# Single swaps in a nanobody against a PepSY domain-containing protein

The target was a PepSY domain-containing protein from Acidobacteriaceae: MKKLVVPTVLMLASSVACYADADKKITEAQLPAAVRATAQRETSGAMVKGYLTEIERGARVYEVETMVSGHSRDLQISADGTLTEVEEEVPFDRLSASVKAGLMAKAKDAKIVKVESLTKRGKLVAYEGSTVKGSHHGEVQVGPDGQPLSHEE

The starting nanobody, numbered sequentially like the target, was: DVQLVESGGGLVQAGGSLRLSCAASGFTFRILAAYWGRQAPGKGREWVSGIIIKDGDKAYASSVKGRFTISRDNAKNTLYLQMNNLKPEDTALYYCVKLVILYDEEVGGKVLENYWGQGTQVTVSS

This is the structural model for those sequences.
């Protein structure tokens, strides 16, 4: 019996370890003070899995990987401590009818194996579905109400 | 053994009405949502209307809102689409879709998957 494992690569507007300059695992103590304050505030009640840093478009960014109530919630924080992005797994049952319809219309004959919300600067901007069709892995995105997007978020 | 069978299509004049039915059988999976899609000649598939099974929440494409009504009859395991004030632009193959959650052994976990009917033709003459 073959099992397919869905990639768990964090895709927060830039490449993670598999797409860009190597990210670097770091400790909480290695976070700049402003970043650490934001990380502590925004991950209260979560299990922190780790911290990463990388250069994204010429600027240092920090990522905090967490688990909350059995699902992932990952943060991107700029060097000045601004929470720029949140990517959070959403259970299928919690998706609205319009979001389900939009994602599945884009997925067509592919299976959706995971859905994540993407929040940028405190605003929900997209839902992203991880897809599988045979051995092919992909992604589909829709807006907050399940509408087509003019650009990838 | 899973079947989705649409019926109720046909030829109708503009301004007329039709009611489509979709009978489902053989599902052992949990059905999360049901919806109607359509495909006009030479065009891609278009989502028309959907309903969430758990709470009955309904949604409509803007092109049909106010003219089409989705409903279901749980006792008959049947999905309906009442189409009123039909326009030539509504001419298409109409198909029902069930959105299910199931365990997929190749993926090794739960997935969302569409199950498609073969469709029923609606032709609206001007």
């Amino acid at each position: 019996m073959k099992k397919l494992v869905v990639p768990t690569v964090l895709m927060l507007a830039s490449s993670v370890a598999c797409y860009a300059d190597a990210d670097k695992k770091i400790t909480e103590a290695q976070l700049p003070a402003a970043v650490r304050a934001t990380a502590q505030r925004e991950t209260s009640g979560a299990m922190v899995k780790g911290y990463l840093t990388e250069i994204e478009r010429g600027a240092r960014v920090y990522e905090v990987e967490t688990m909350v109530s059995g699902h992932s919630r990952d943060l991107q924080i700029s060097a000045d401590g601004t929470l720029t992005e949140v990517e959070e797994e959403v259970p299928f049952d919690r998706l609205s009818a319009s979001v389900k319809a939009g994602l599945m219309a884009k997925a067509k004959d592919a299976k959706i194996v995971k859905v994540e919300s993407l929040t940028k600067r405190g605003k929900l901007v997209a839902y992203e579905g991880s897809t599988v069709k045979g051995s092919h892995h992909g992604e589909v995105q829709v807006g907050p109400d399940g509408q087509p997007l003019s650009h990838e978020e | 053994d899973v079947q989705l069978v649409e019926s109720g299509g046909g030829l109708v004049q503009a301004g007329g009405s039709l009611r489509l039915s979709c009978a489902a059988s053989g599902f052992t999976f949990r059905i999360l949502a049901a919806y109607w899609g359509r495909q006009a000649p030479g065009k891609g598939r278009e989502w028309v209307s959907g309903i969430i099974i758990k709470d009955g929440d309904k949604a409509y494409a803007s092109s049909v809102k106010g003219r089409f009504t989705i409903s279901r009859d749980n006792a008959k395991n049947t999905l309906y689409l009442q189409m009123n004030n039909l326009k030539p632009e509504d001419t298409a193959l109409y198909y029902c879709v069930k959105l299910v959650i199931l365990y997929d052994e190749e993926v090794g976990g739960k997935v969302l998957e569409n199950y498609w009917g073969q469709g029923t033709q609606v032709t609206v003459s001007s």

Every structure and binding outcome described here came from computation rather than measurement.

## Trial 1: Threonine in place of Glu106

Threonine in place of Glu106, in the binder's CDR3, was predicted to be neutral. Neither side chain kept a lasting contact with the target, which probably explains why the length and charge of glutamate were dispensable. The starting design remained the reference, the best design so far.

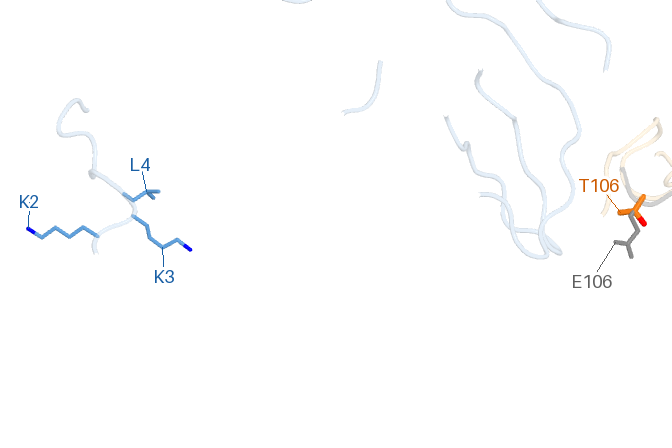
Threonine in place of Glu106 near target Lys2, Lys3 and Leu4, with the old side chain gray, the new one orange and the target's residues blue. The close-ups each come from a single predicted structure, whose polar contacts are dashed; only those that persist from model to model count as bonds in the text.

## Trial 2: Asparagine in place of Leu112

Asparagine in place of the binder's CDR3 Leu112 was predicted to impair binding. Leucine had rested against target Phe92 and Ile112, while its backbone formed a hydrogen bond with that of Ile112. The variant could not be placed reliably on the target and was dropped. A polar amide probably made a poor partner for this hydrophobic patch.

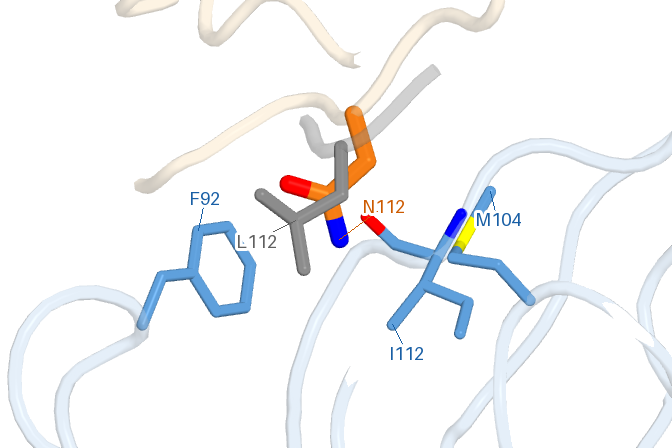
Asparagine in place of Leu112, superimposed on the reference pose, with target Phe92, Met104 and Ile112.

## Trial 3: Phenylalanine in place of Leu99

With phenylalanine in place of the binder's CDR3 Leu99, predicted binding was weaker. Leucine had lain against Lys100 and Met104 on a target helix, whereas the variant had no dependable bound arrangement. Both side chains are hydrophobic, so the ring's size or shape was the likelier problem. Leucine stayed.

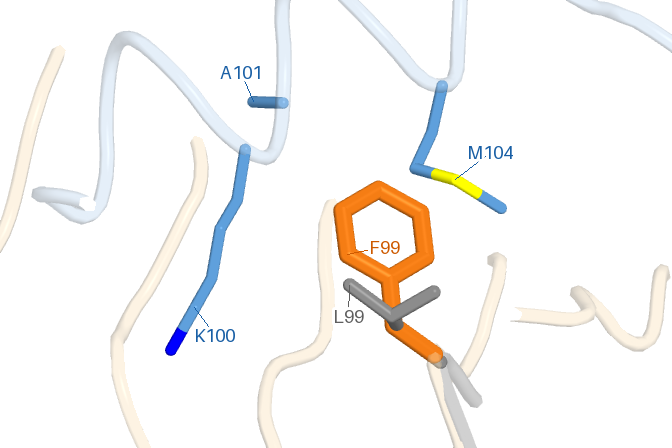
Phenylalanine in place of Leu99, with target Lys100, Ala101 and Met104.

## Trial 4: Phenylalanine in place of Leu112

Phenylalanine in place of the binder's Leu112 was computed to be unfavorable, and the reference was unchanged. Leucine's fit against target Phe92 and Ile112 gave way to an uncertain complex. Together with the asparagine result, this suggested that the site needed a suitable shape as well as hydrophobicity.

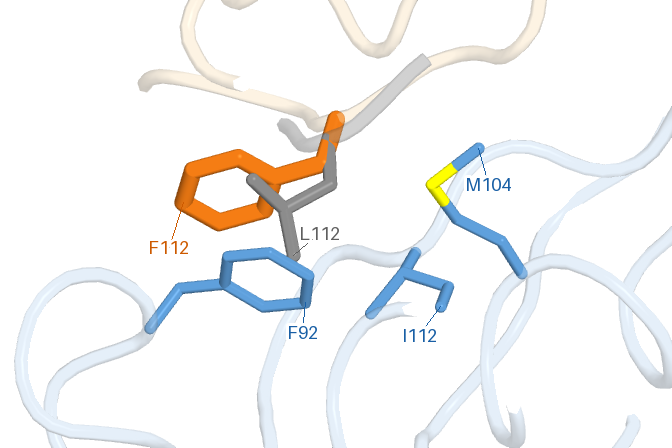
Phenylalanine in place of Leu112, with target Phe92, Met104 and Ile112.

## Trial 5: Proline in place of Asn114

Proline in place of the binder's CDR3 Asn114 was predicted to improve binding. Asparagine had touched target Met104 and formed a hydrogen bond to the backbone of target Lys108. Proline kept only the Met104 contact, but binder Leu32 now reached target Phe92, and binder Ala59 reached target Ala97. Proline restricts the backbone, and a better-set loop may have outweighed the lost bond. This variant became the reference.

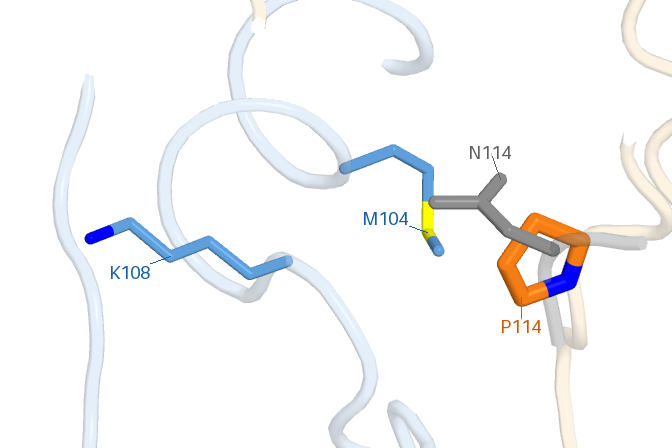
Proline in place of Asn114, with target Met104 and Lys108.

## Trial 6: Aspartate in place of Glu113

Aspartate in place of the binder's CDR3 Glu113 was predicted to be strongly deleterious and was discarded. Glutamate had only grazed target Lys111, yet shortening it while keeping its charge left no reliable model of the complex. So faint a contact did not explain the size of the effect.

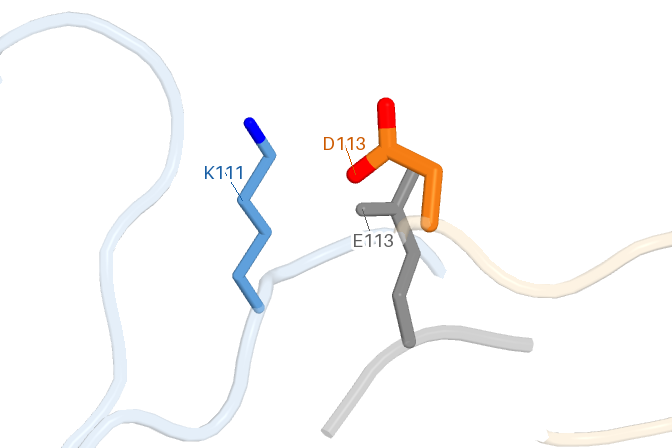
Aspartate in place of Glu113, superimposed on the reference pose, with target Lys111.

## Trial 7: Isoleucine in place of Pro114

Predicted binding was greatly reduced by isoleucine in place of the binder's Pro114. Proline had sat against target Met104, but with isoleucine the binder's placement became uncertain. Isoleucine is also nonpolar, so proline's compact ring or backbone restraint probably mattered. Proline was retained.

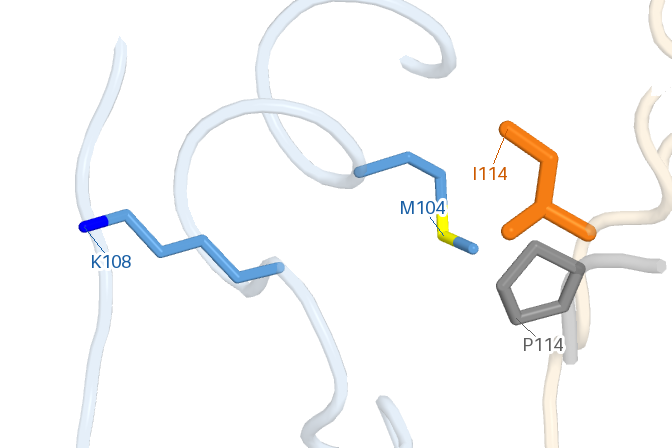
Isoleucine in place of Pro114, with target Met104 and Lys108.

## Trial 8: Tyrosine in place of Ala33

Tyrosine in place of the binder's CDR1 Ala33 was computed to be highly unfavorable. Alanine had just brushed target Lys100, and the variant yielded no trustworthy complex. A light contact need not mean spare room, and the large ring may have crowded the target helix. Alanine stayed.

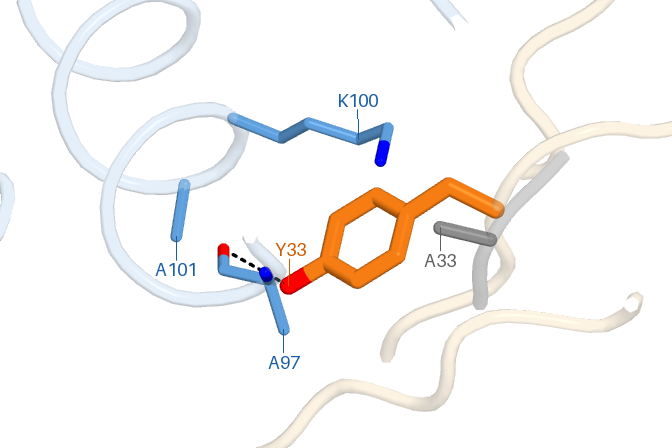
Tyrosine in place of Ala33, with target Ala97, Lys100 and Ala101.

## Trial 9: Histidine in place of Val111

With histidine in place of the binder's CDR3 Val111, predicted binding was much weaker. Valine had nestled against Lys111 and Val113 on a target strand, while the variant could not be positioned with confidence. A small, branched hydrocarbon presumably suited valine and the lysine's nonpolar stem better than a polar ring did. The swap was rejected.

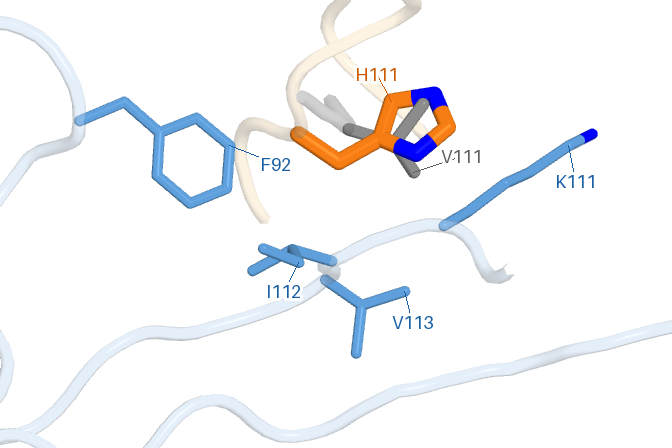
Histidine in place of Val111, superimposed on the reference pose, with target Phe92, Lys111, Ile112 and Val113.

## Trial 10: Asparagine in place of Ile52

Asparagine in place of the binder's CDR2 Ile52 was predicted to improve binding greatly. Isoleucine had leaned on target Ala97 and Lys100. Asparagine preserved the Ala97 contact and formed hydrogen bonds to Lys100 and the backbone of target Leu95. Its amide can both donate and accept hydrogen bonds, and probably satisfied polar groups that isoleucine could only cover.

Elsewhere, binder Lys54 gained a salt bridge to target Asp93, and binder Asp104 and Val107 settled against target Lys111 and Val132, respectively. Binder Leu32 lost touch with target Lys100. The swap joined Pro114 in the reference.

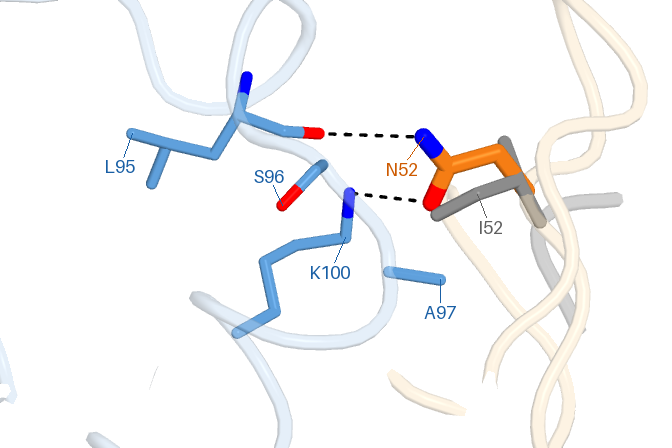
Asparagine in place of Ile52, with target Leu95, Ser96, Ala97 and Lys100.

## Trial 11: Isoleucine in place of Lys58

Isoleucine in place of the binder's CDR2 Lys58 left predicted binding essentially unchanged. Lysine had only skimmed target Ala97, and isoleucine found no persistent partner, so the position apparently contributed little. The swap was not carried forward.

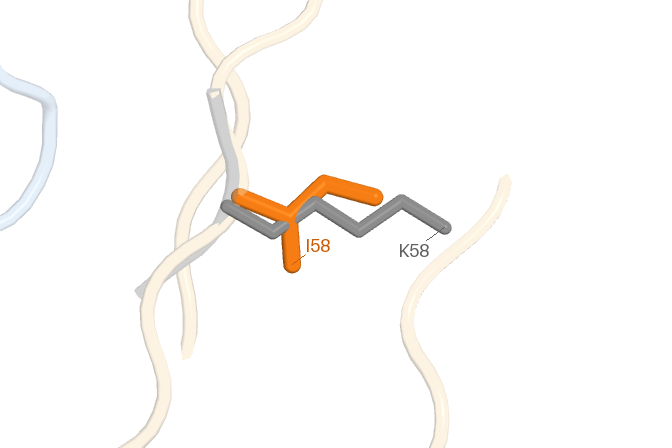
Isoleucine in place of Lys58, with no target residue near enough to be drawn.

## Trial 12: Isoleucine in place of Leu99

Isoleucine in place of the binder's Leu99 was predicted to be beneficial. Both isomers contacted target Lys100 and Met104, but their surroundings differed. Binder Leu32 and Ala33 now pressed against Lys100, and binder Tyr35 met target Ala105 while giving up a hydrogen bond to the backbone of target Ala97. The salt bridge from binder Lys54 to target Asp93 was lost, as was the packing of binder Asp104 against target Lys111.

Branching closer to the backbone may have let CDR1 sit more snugly on the helix. The reference now carried Asn52, Ile99 and Pro114.

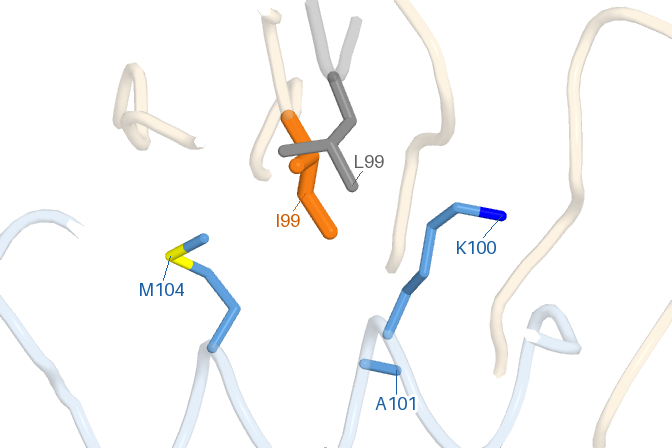
Isoleucine in place of Leu99, with target Lys100, Ala101 and Met104.

## Trial 13: Arginine in place of Leu32

Arginine in place of the binder's CDR1 Leu32 was predicted to impair binding severely. Leucine had contacted target Phe92 and Lys100, but no dependable complex emerged with arginine. The swap probably spoiled a nonpolar fit while bringing positive charge close to the lysine. Leucine was kept.

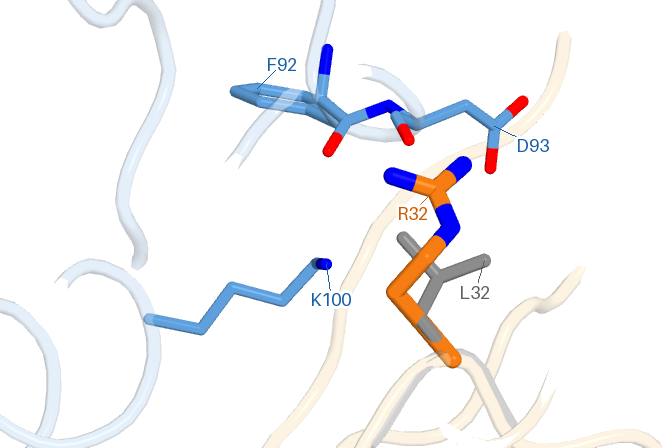
Arginine in place of Leu32, superimposed on the reference pose, with target Phe92, Asp93 and Lys100.

## Trial 14: Glycine in place of Ala59

Glycine in place of the binder's CDR2 Ala59 was predicted to be neutral. Alanine's contacts with target Ala97 and Ser98 became marginal without its methyl group, suggesting that they had been worth little. The reference stood.

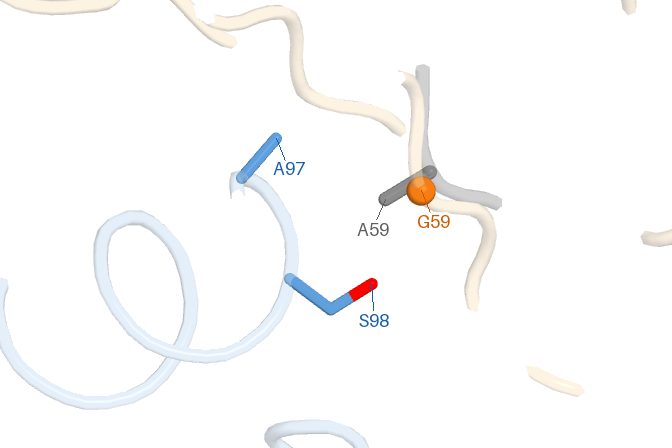
Glycine in place of Ala59, with target Ala97 and Ser98.

## Trial 15: Methionine in place of Pro114

Predicted binding was far weaker with methionine in place of the binder's Pro114. Methionine still contacted target Met104, and binder Leu112 now did too. However, binder Tyr35 parted from target Met104 and Ala105, and binder Trp47 from target Gly102. As with isoleucine here, the result suggested that proline helped seat the wider interface. Proline remained.

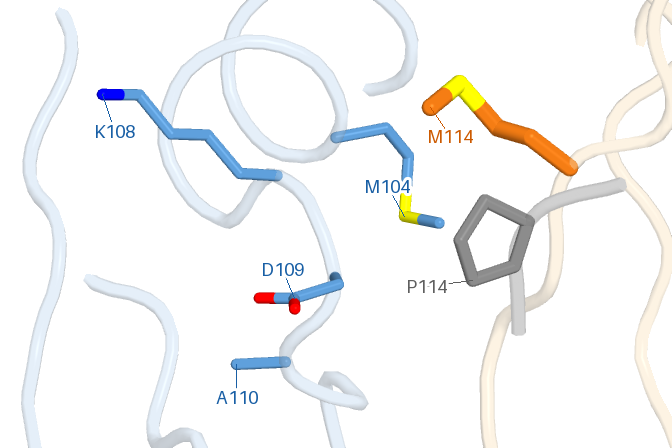
Methionine in place of Pro114, with target Met104, Lys108, Asp109 and Ala110.

## Trial 16: Valine in place of Ile51

Predicted binding was about the same with valine in place of the binder's CDR2 Ile51. Each made only glancing contact with target Ala97, so this conservative trim changed little at the interface. It was not adopted.

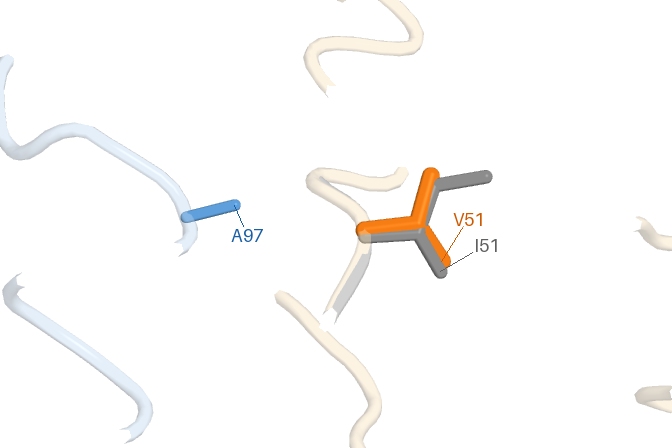
Valine in place of Ile51, with target Ala97.

## Trial 17: Tyrosine in place of Ile99

Tyrosine in place of the binder's Ile99 was computed to be very unfavorable. It retained contact with target Met104 but exchanged Lys100 for Ile112, and binder Asp57 came to rest on target Ala97. Meanwhile, binder Arg30 lost its salt bridge to target Asp93, binder Trp47 left target Gly102, and binder Trp116 lost its hydrogen bond to target Asp109. As phenylalanine had suggested, a ring seemed too bulky here. Isoleucine stayed.

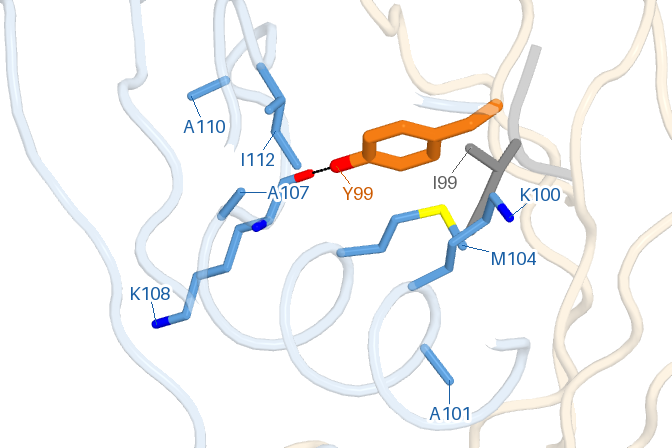
Tyrosine in place of Ile99, with target residues including Lys100, Met104 and Ile112.

## Trial 18: Arginine in place of Tyr35

Arginine in place of the binder's CDR1 Tyr35 was predicted to be highly deleterious and was discarded. Tyrosine had covered target Ala101, Met104 and Ala105, whereas the variant had no reliable bound arrangement. This nonpolar helix face probably suited a broad ring much better than a flexible, charged chain.

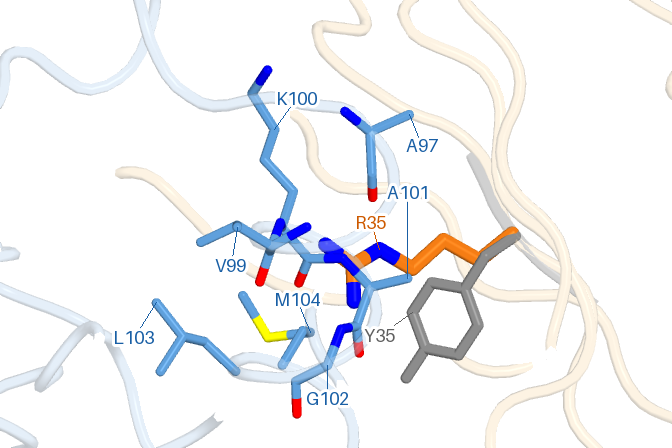
Arginine in place of Tyr35, superimposed on the reference pose, with target residues including Lys100, Ala101 and Met104.

## The final design and the target's preferences

The best design, carrying Asn52, Ile99 and Pro114, was: DVQLVESGGGLVQAGGSLRLSCAASGFTFRILAAYWGRQAPGKGREWVSGINIKDGDKAYASSVKGRFTISRDNAKNTLYLQMNNLKPEDTALYYCVKIVILYDEEVGGKVLEPYWGQGTQVTVSS

Its interface was modelled with confidence, and its predicted binding was far stronger than that of the starting design.

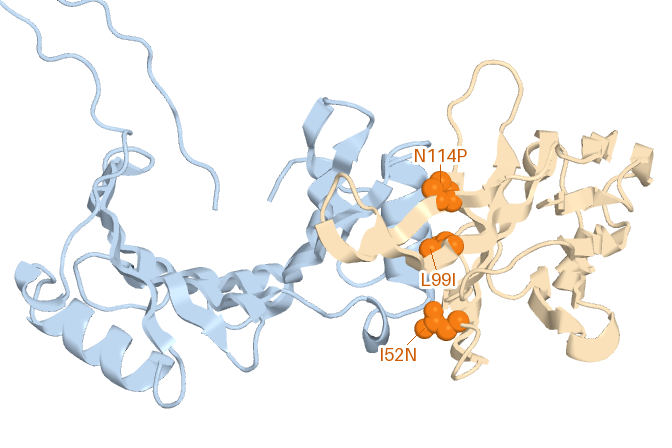
The final complex, with the target pale blue, the binder pale orange and the side chains that differ from the start shown as orange spheres.

The predictions favored close, largely nonpolar coverage of the target helix from Ala97 to Ala105. On the binder, this meant isoleucine at 99 against Lys100 and Met104, tyrosine at 35 across the helix face, small alanine at 33, and proline at 114 beside Met104. Near the start of that helix, they favored asparagine at 52, hydrogen bonded to target Lys100 and the Leu95 backbone.

Target Phe92 and the strand from Lys111 to Val113 were best served by the binder's aliphatic Leu32, Val111 and Leu112, with Glu113 preferred to aspartate. Binder Trp47 on the helix, and salt bridges from binder Arg30 and Asp104 to target Asp93 and Lys111, respectively, also featured in the final model, although no swap tested them directly.

The swaps tried at binder positions 51, 58, 59 and 106 made little predicted difference. The predictions argued against aromatic rings at 33, 99 and 112, arginine at 32 and 35, polar replacements at 111 and 112, and the loss of proline at 114.